# Editing a minibinder against an anti-sigma factor antagonist

The starting design is a helical minibinder of 73 residues, and its target is an anti-sigma factor antagonist from Bacillota.

Starting design: MLTKEERDKIAVEILRKVNKLVKKAKKKGLDMDKVQKIAFKVGRYAYYALDGYEEDLKKADKYLKELERVVNG

Target: MEVALTQKESCLIAALNGELDVATVPWARAQLEAALTPGIKGLVLDVSRVTFMDSSGLGFLLGRYRWFMERGGAVAVAGARSQVKRVLELSGLAKIMPVTATVKEALERVGREK

In silico complex, binder last:
């Protein structure tokens, strides 16, 4: 699992690469926490290169959502494909936070939720 | 009241049990959409607990027991 972090204005963009599961989520969570500063109000989780996701991966996404929402922030998920897209559909995650085709769309959605 | 370390240890153990139960369900040929929906709830509340929401450990355990019943029953 690799995590690439960039920031655009007050939004952190986390590009996840590999498998997002019980073995890898602790690493991904730690990388996000280390990059958070008081000025960050939004999070885009780019899952376009995530090849597999289990219940731990879903819990990670929802945990980030709850963490940001309780602090007045917003979270969006971008680029879900194949197995990941099916898991997000089955979970109903789109009812909770924006699920978009692109990072650009996700950034727009997060920016409006401020 | 649990310490952070005790809470985290319990939450991680719950997540490991979920993975074992999902594998068992697949091997048994159970309805994996039904199984995964319950597993998702366990994962949700276990990770909430890891973020400090200690009360959600009880919800994680509740859904873990539901998953055990579906898979083992």
């Amino acid at each position: 699992m690799e995590v690439a972090l960039t920031q655009k204005e007050s939004c952190l963009i986390a590009a996840l690469n590999g498998e997002l599961d019980v073995a890898t989520v602790p690493w991904a969570r730690a990388q996000l926490e280390a990059a958070l500063t008081p000025g960050i109000k939004g999070l885009v989780l780019d899952v376009s290169r995530v090849t597999f996701m289990d219940s731990s991966g879903l819990g990670f996404l929802l945990g980030r959502y709850r963490w940001f929402m309780e602090r007045g922030g917003a979270v969006a998920v971008a680029g879900a494909r194949s197995q990941v897209k099916r898991v997000l559909e089955l979970s109903g995650l789109a009812k909770i936070m924006p699920v978009t085709a692109t990072v650009k769309e996700a950034l727009e959605r997060v920016g409006r939720e401020k | 009241m649990l310490t952070k370390e005790e809470r985290d240890k319990i939450a991680v153990e719950i997540l490991r049990k979920v993975n074992k139960l999902v594998k068992k369900a697949k091997k048994k040929g159970l309805d994996m959409d039904k199984v995964q929906k319950i597993a998702f709830k366990v994962g949700r509340y276990a990770y909430y607990a890891l973020d400090g929401y200690e009360e959600d450990l009880k919800k994680a355990d509740k859904y873990l027991k539901e998953l055990e019943r579906v898979v083992n029953g």

All structures and binding outcomes here come from computed models, not measurements.

The binder sits on the target mainly through helix 2. Its F40, R44, Y47 and Y48 lie across a target surface that includes L58, G59, L62 and G63. Toward one end, binder D33 and K37 rest on target L90. Toward the other, binder D51, E55 and D56 form salt bridges with target arginines. Each round edits the working design, meaning the best so far.

## Round 1: D51K

Carrying D51K, the binder is predicted to bind worse than the starting design. Binder D51, in helix 2, forms salt bridges with target R29 and R64, though it also lies near the like-charged target E33. Lysine leaves no reliable pose to inspect, but a positive charge facing those arginines is a plausible cause. D51 stays.

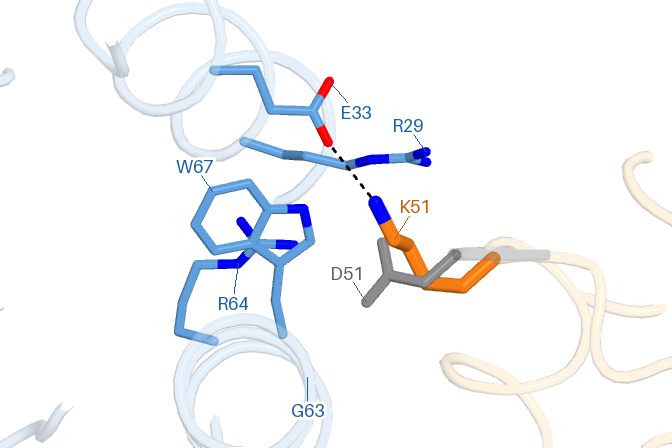
Binder D51K near target R29, E33 and R64, with the old side chain gray, the new one orange and target residues blue. Only one of the repeated predictions is pictured each time, with dashes for its possible hydrogen bonds; the text goes by what most predictions agree on, which may be fewer bonds.

## Round 2: F40I, Y47N and Y48H

Basically, F40I, Y47N and Y48H together push predicted binding downward. In binder helix 2, F40 touches target L58 and S91, Y47 covers target V25, S56 and G59, and Y48 meets target L62, G63 and R66. The smaller replacements may cover too little surface, but the pose becomes uncertain and no single edit can be blamed. All are dropped.

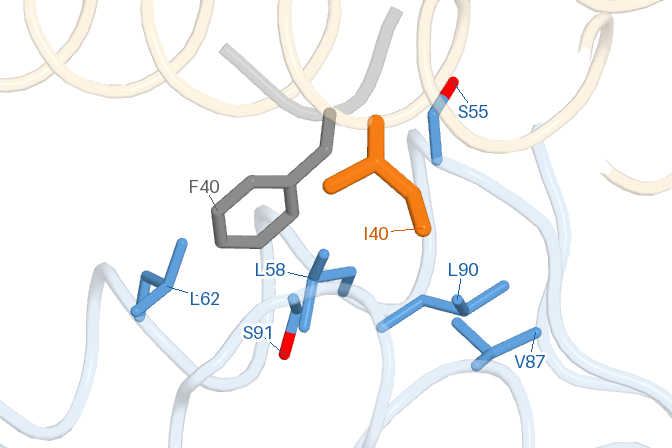
Binder F40I with target L58, V87, L90 and S91.

## Round 3: D51W

D51W yields a binder expected to grip the target less firmly than the working design. Tryptophan is bulky and neutral, so it cannot replace the binder aspartate's salt bridges to target R29 and R64. No dependable pose emerges, but this and D51K suggest that the negative charge matters at this stage. D51 stays.

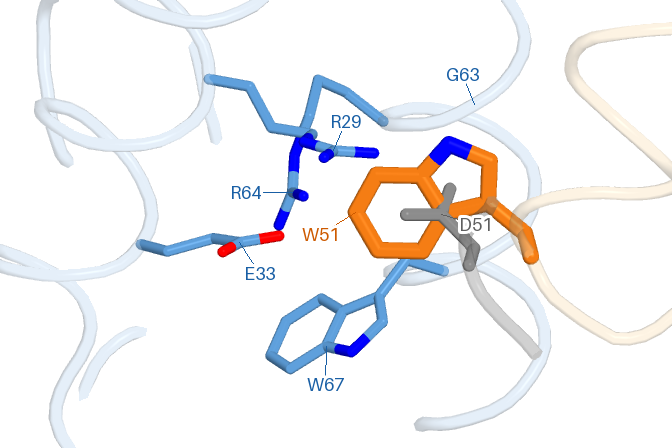
Binder D51W with target R29, R64 and W67.

## Round 4: A39E

After A39E, the predicted affinity for the target is lower. Binder A39, in helix 2, only grazes target S55. A longer, charged side chain may not fit there, although the model cannot place this variant well enough to tell. Alanine is kept.

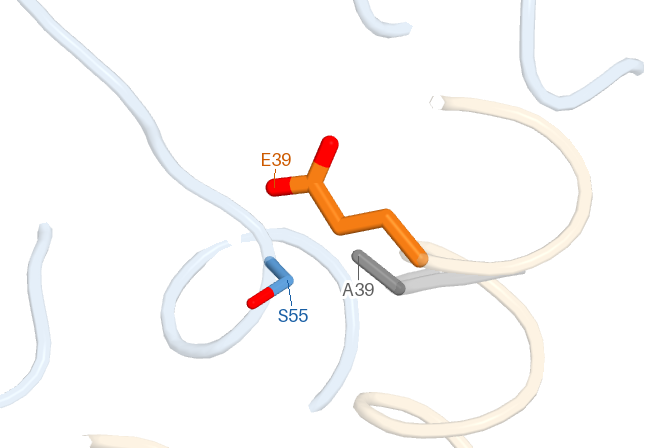
Binder A39E beside target S55.

## Round 5: L15M

With L15M applied, modelled binding is greatly enhanced. Binder L15, in helix 1, just brushes target V22 and S56, whereas methionine settles against both and against S55. Its flexible, unbranched chain probably reaches where leucine cannot. Elsewhere, binder K4 gains a salt bridge to target E33, and binder L50 comes to rest on target R29. M15 joins the working design.

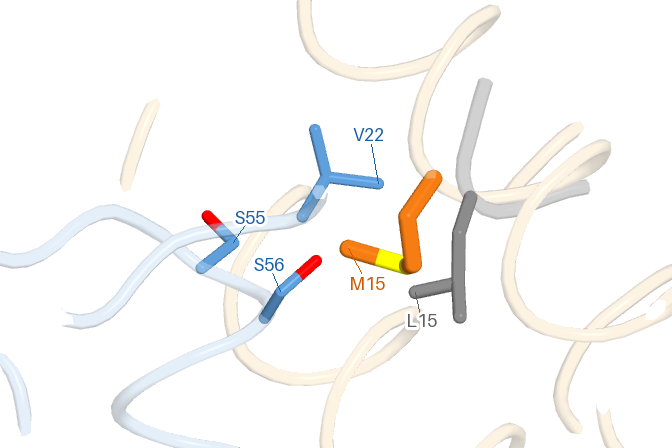
Binder L15M with target V22, S55 and S56.

## Round 6: M15I

Carrying M15I, the binder is predicted to bind far worse than the working design. The methionine's fit against target V22, S55 and S56 gives way to an uncertain pose. Isoleucine, like leucine, is hydrophobic but shorter and branched, so shape and reach seem to count here. M15 stays.

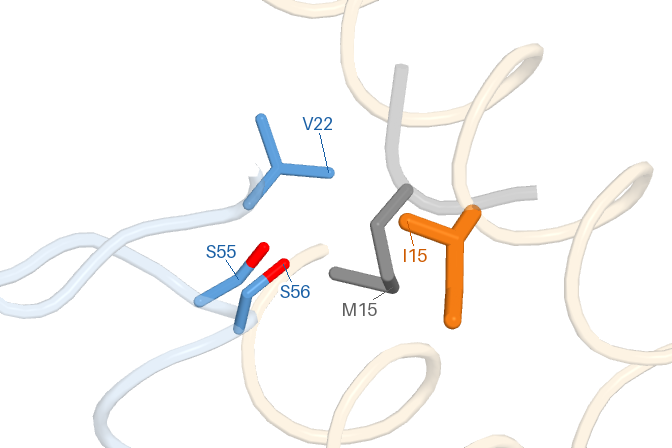
Binder M15I with target V22, S55 and S56.

## Round 7: Y53K

Basically, Y53K pushes computed binding downward. Binder Y53, in the loop after helix 2, lies against target R66 and E70 and hydrogen-bonds to E70. Lysine makes a salt bridge with E70 but brings positive charge close to R66. In this setting, the bridge apparently does not repay that repulsion and the lost ring packing. Y53 is retained.

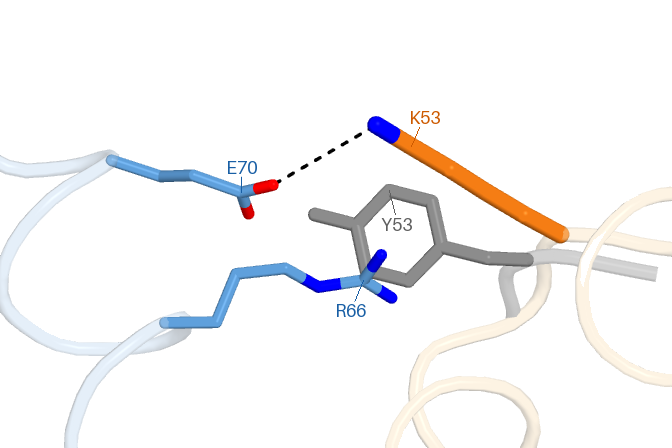
Binder Y53K with target R66 and E70.

## Round 8: D8E, Y47E and Y48F

D8E, Y47E and Y48F yield a binder expected to grip the target more firmly. In helix 1, binder D8 hardly reaches target P26 and R29, while the longer E8 forms a salt bridge with R29. Binder E47 trades the tyrosine's contacts with target V25 and S56 for salt bridges to R29 and R64, and lies against G59 and F60. Binder F48 keeps the tyrosine's contacts with target L62, G63 and R66.

Better charge pairing is a likely explanation, but the credit cannot be divided among the edits. All three are carried forward.

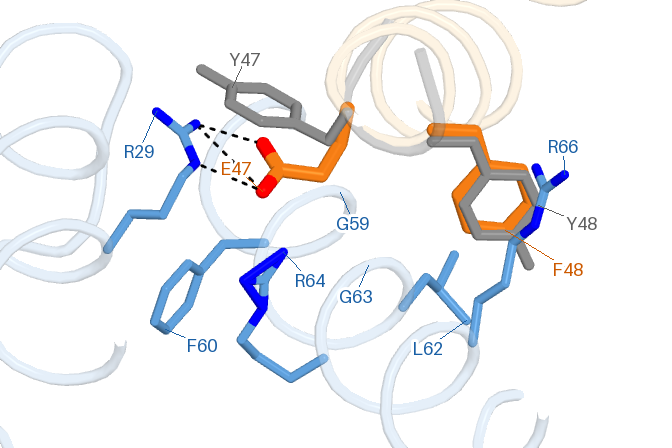
Binder Y47E and Y48F with target R29, G59, F60, L62, G63, R64 and R66.

## Round 9: Q36M

After Q36M, the predicted affinity is about the same. Glutamine and methionine at this helix 2 position both lean on target L90, so the greasier side chain finds no new partner. The binder keeps Q36.

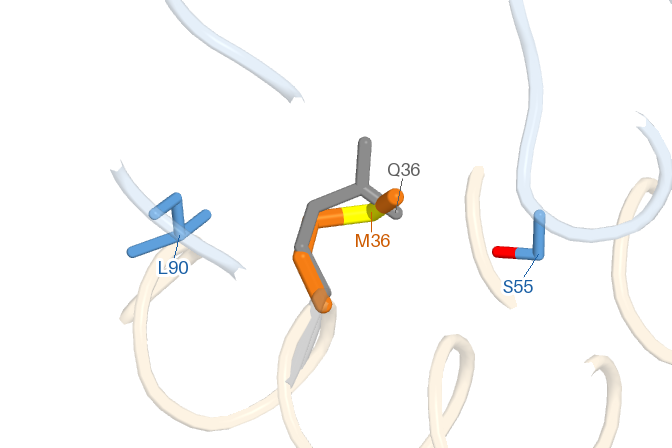
Binder Q36M with target S55 and L90.

## Round 10: E8D, E47M and L50I

With E8D, E47M and L50I applied, binding is predicted to be reduced. Binder D8 loses the bridge to target R29 and only skims P26. Binder M47 keeps contact with target G59 but gives up F60 and the bridges to R29 and R64. In helix 2, binder I50 rests on target R29 as leucine does.

Binder D51 regains a bridge to target R64 while nearing target E33. The lost glutamate bridges probably outweigh that gain, though no edit is isolated. None is kept.

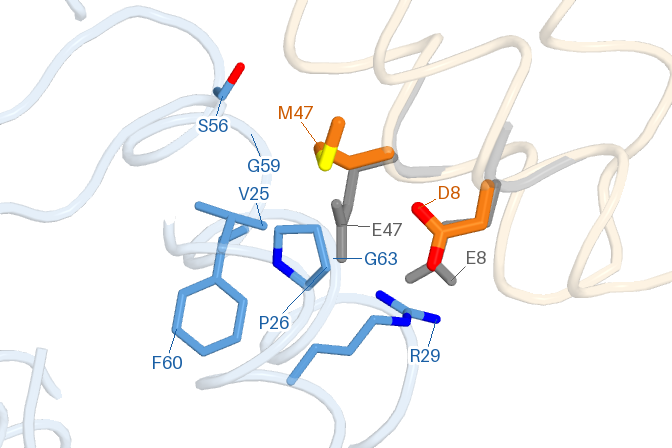
Binder E47M and E8D with target P26, R29, G59 and F60.

## Round 11: K37L

Carrying K37L, the binder is expected to bind much like the working design. At this helix 2 position, lysine and leucine both touch target L90. The hydrocarbon stretch of lysine may already supply what that contact needs. K37 stays.

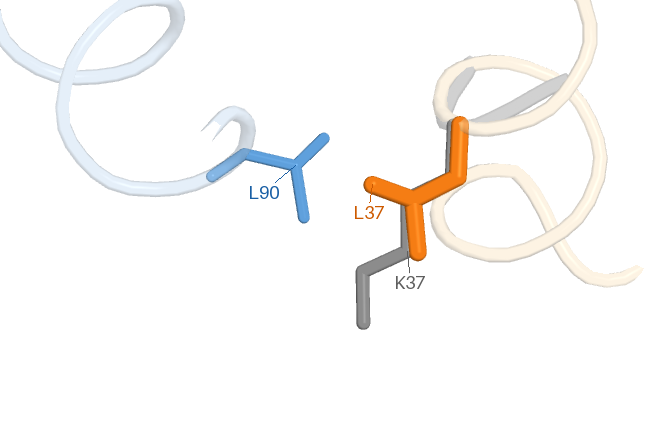
Binder K37L beside target L90.

## Round 12: E8W

Basically, E8W pushes predicted binding sharply downward. The binder's tryptophan lies against target P26, but the glutamate's salt bridge to target R29 is gone. Binder D51 picks up bridges to target R29 and R64, close to the like-charged E33, without rescuing the design. This single edit suggests that position 8 is better served by a charge that reaches R29 than by bulk. E8 stays.

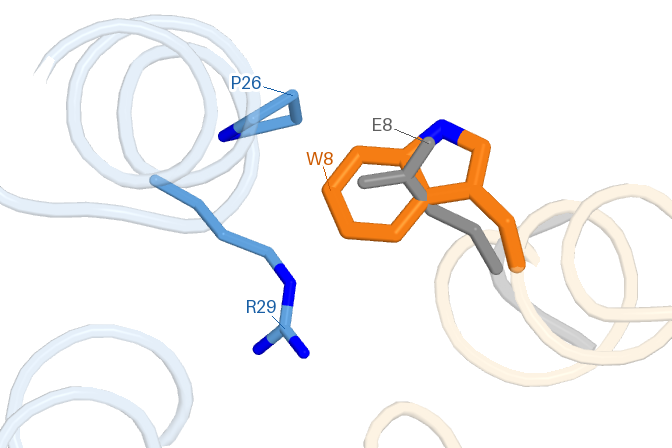
Binder E8W with target P26 and R29.

## Round 13: D33W

D33W yields a binder predicted to hold the target less firmly. Binder D33, in helix 2, rests on target L90, and so does tryptophan. The contacts do not explain the loss, and the edit is dropped.

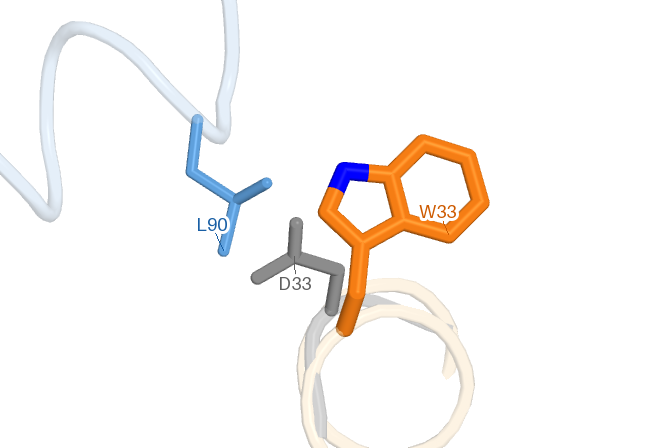
Binder D33W beside target L90.

## Round 14: D51H

After D51H, the computed affinity is about the same. By now binder D51 only grazes target W67, and histidine makes no lasting contact, while binder E47 adds a touch on target G63. Unlike in rounds 1 and 3, binder E8 and E47 now supply the bridges to the target's R29 and R64, which may make the aspartate dispensable. With nothing gained, D51 stays.

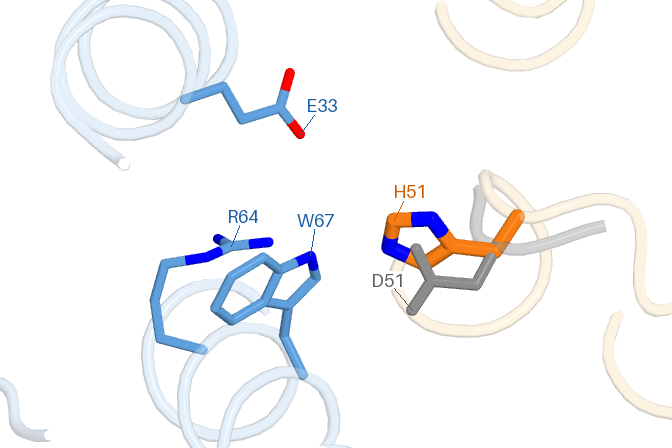
Binder D51H with target E33, R64 and W67.

## Round 15: Y53K

With Y53K applied, modelled binding is enhanced. Binder Y53 now touches only target R66, so the hydrogen bond to target E70 seen in round 7 is no longer there to lose. Lysine again sits near the like-charged R66, but binder D51 gains a salt bridge to that arginine, albeit close to target E70.

The benefit may therefore be indirect, and the same edit can evidently fare differently once its neighbours change. K53 joins the working design.

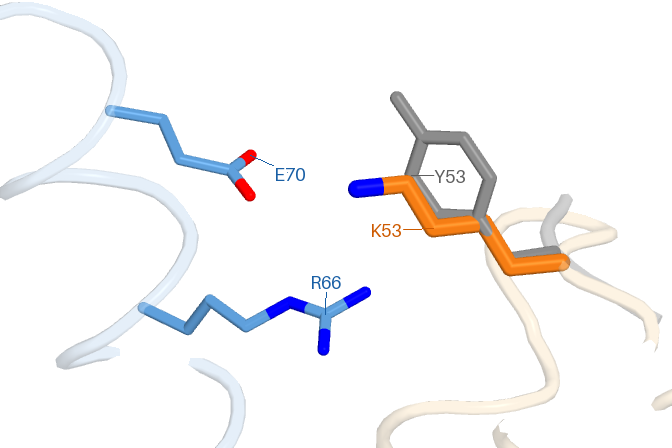
Binder Y53K with target R66 and E70.

## Round 16: K4R, A39Q and E47D

Carrying K4R, A39Q and E47D, the binder is predicted to bind far worse. In the working design, binder K4 in helix 1 pairs with target E33, binder A39 makes a backbone hydrogen bond to target S55, and binder E47 bridges target R29 and R64. The variant has no trustworthy pose. Glutamine may crowd S55, or aspartate may fall short of the arginines, but neither effect can be separated from that of K4R. All are dropped.

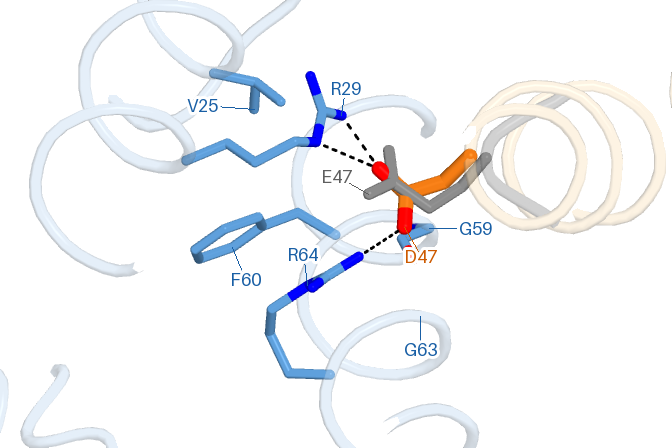
Binder E47D with target R29, G59, F60 and R64.

## The final design

The best design comes from round 15. It carries D8E, L15M, Y47E, Y48F and Y53K, has a confidently modelled interface, and is predicted to bind far better than the start.

Final design: MLTKEEREKIAVEIMRKVNKLVKKAKKKGLDMDKVQKIAFKVGRYAEFALDGKEEDLKKADKYLKELERVVNG

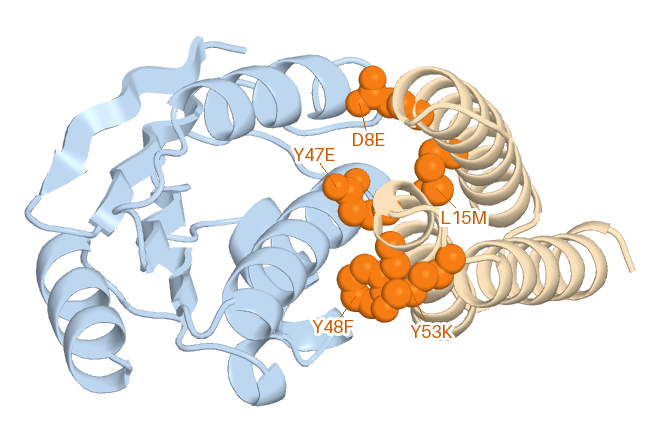
The final complex, with the target pale blue, the binder pale orange and the side chains that differ from the start as orange spheres.

## What this target wants

The predictions favor negative charges that reach the target's arginines: binder E8 for R29, and binder E47 for R29 and R64. Binder D51 and D56 pair with target R66, and binder K4 with target E33. For packing, they favor methionine at binder position 15, against target V22, S55 and S56. The best design also keeps aromatic rings at binder positions 40, against target L58, V87 and L90, and 48, against target L62 and G63, although neither position is tested alone.

The predictions argue against branched side chains at binder position 15, tryptophan at 8 or 33, and probably long side chains at 39 or shortened acids at 8 and 47. Extra hydrophobicity at 36 or 37 brings no computed gain. Binder positions 51 and 53 depend on context: the aspartate seems to matter while it is the partner for target R29 and R64, and lysine at 53 is favored only in the later design that carries the new glutamates.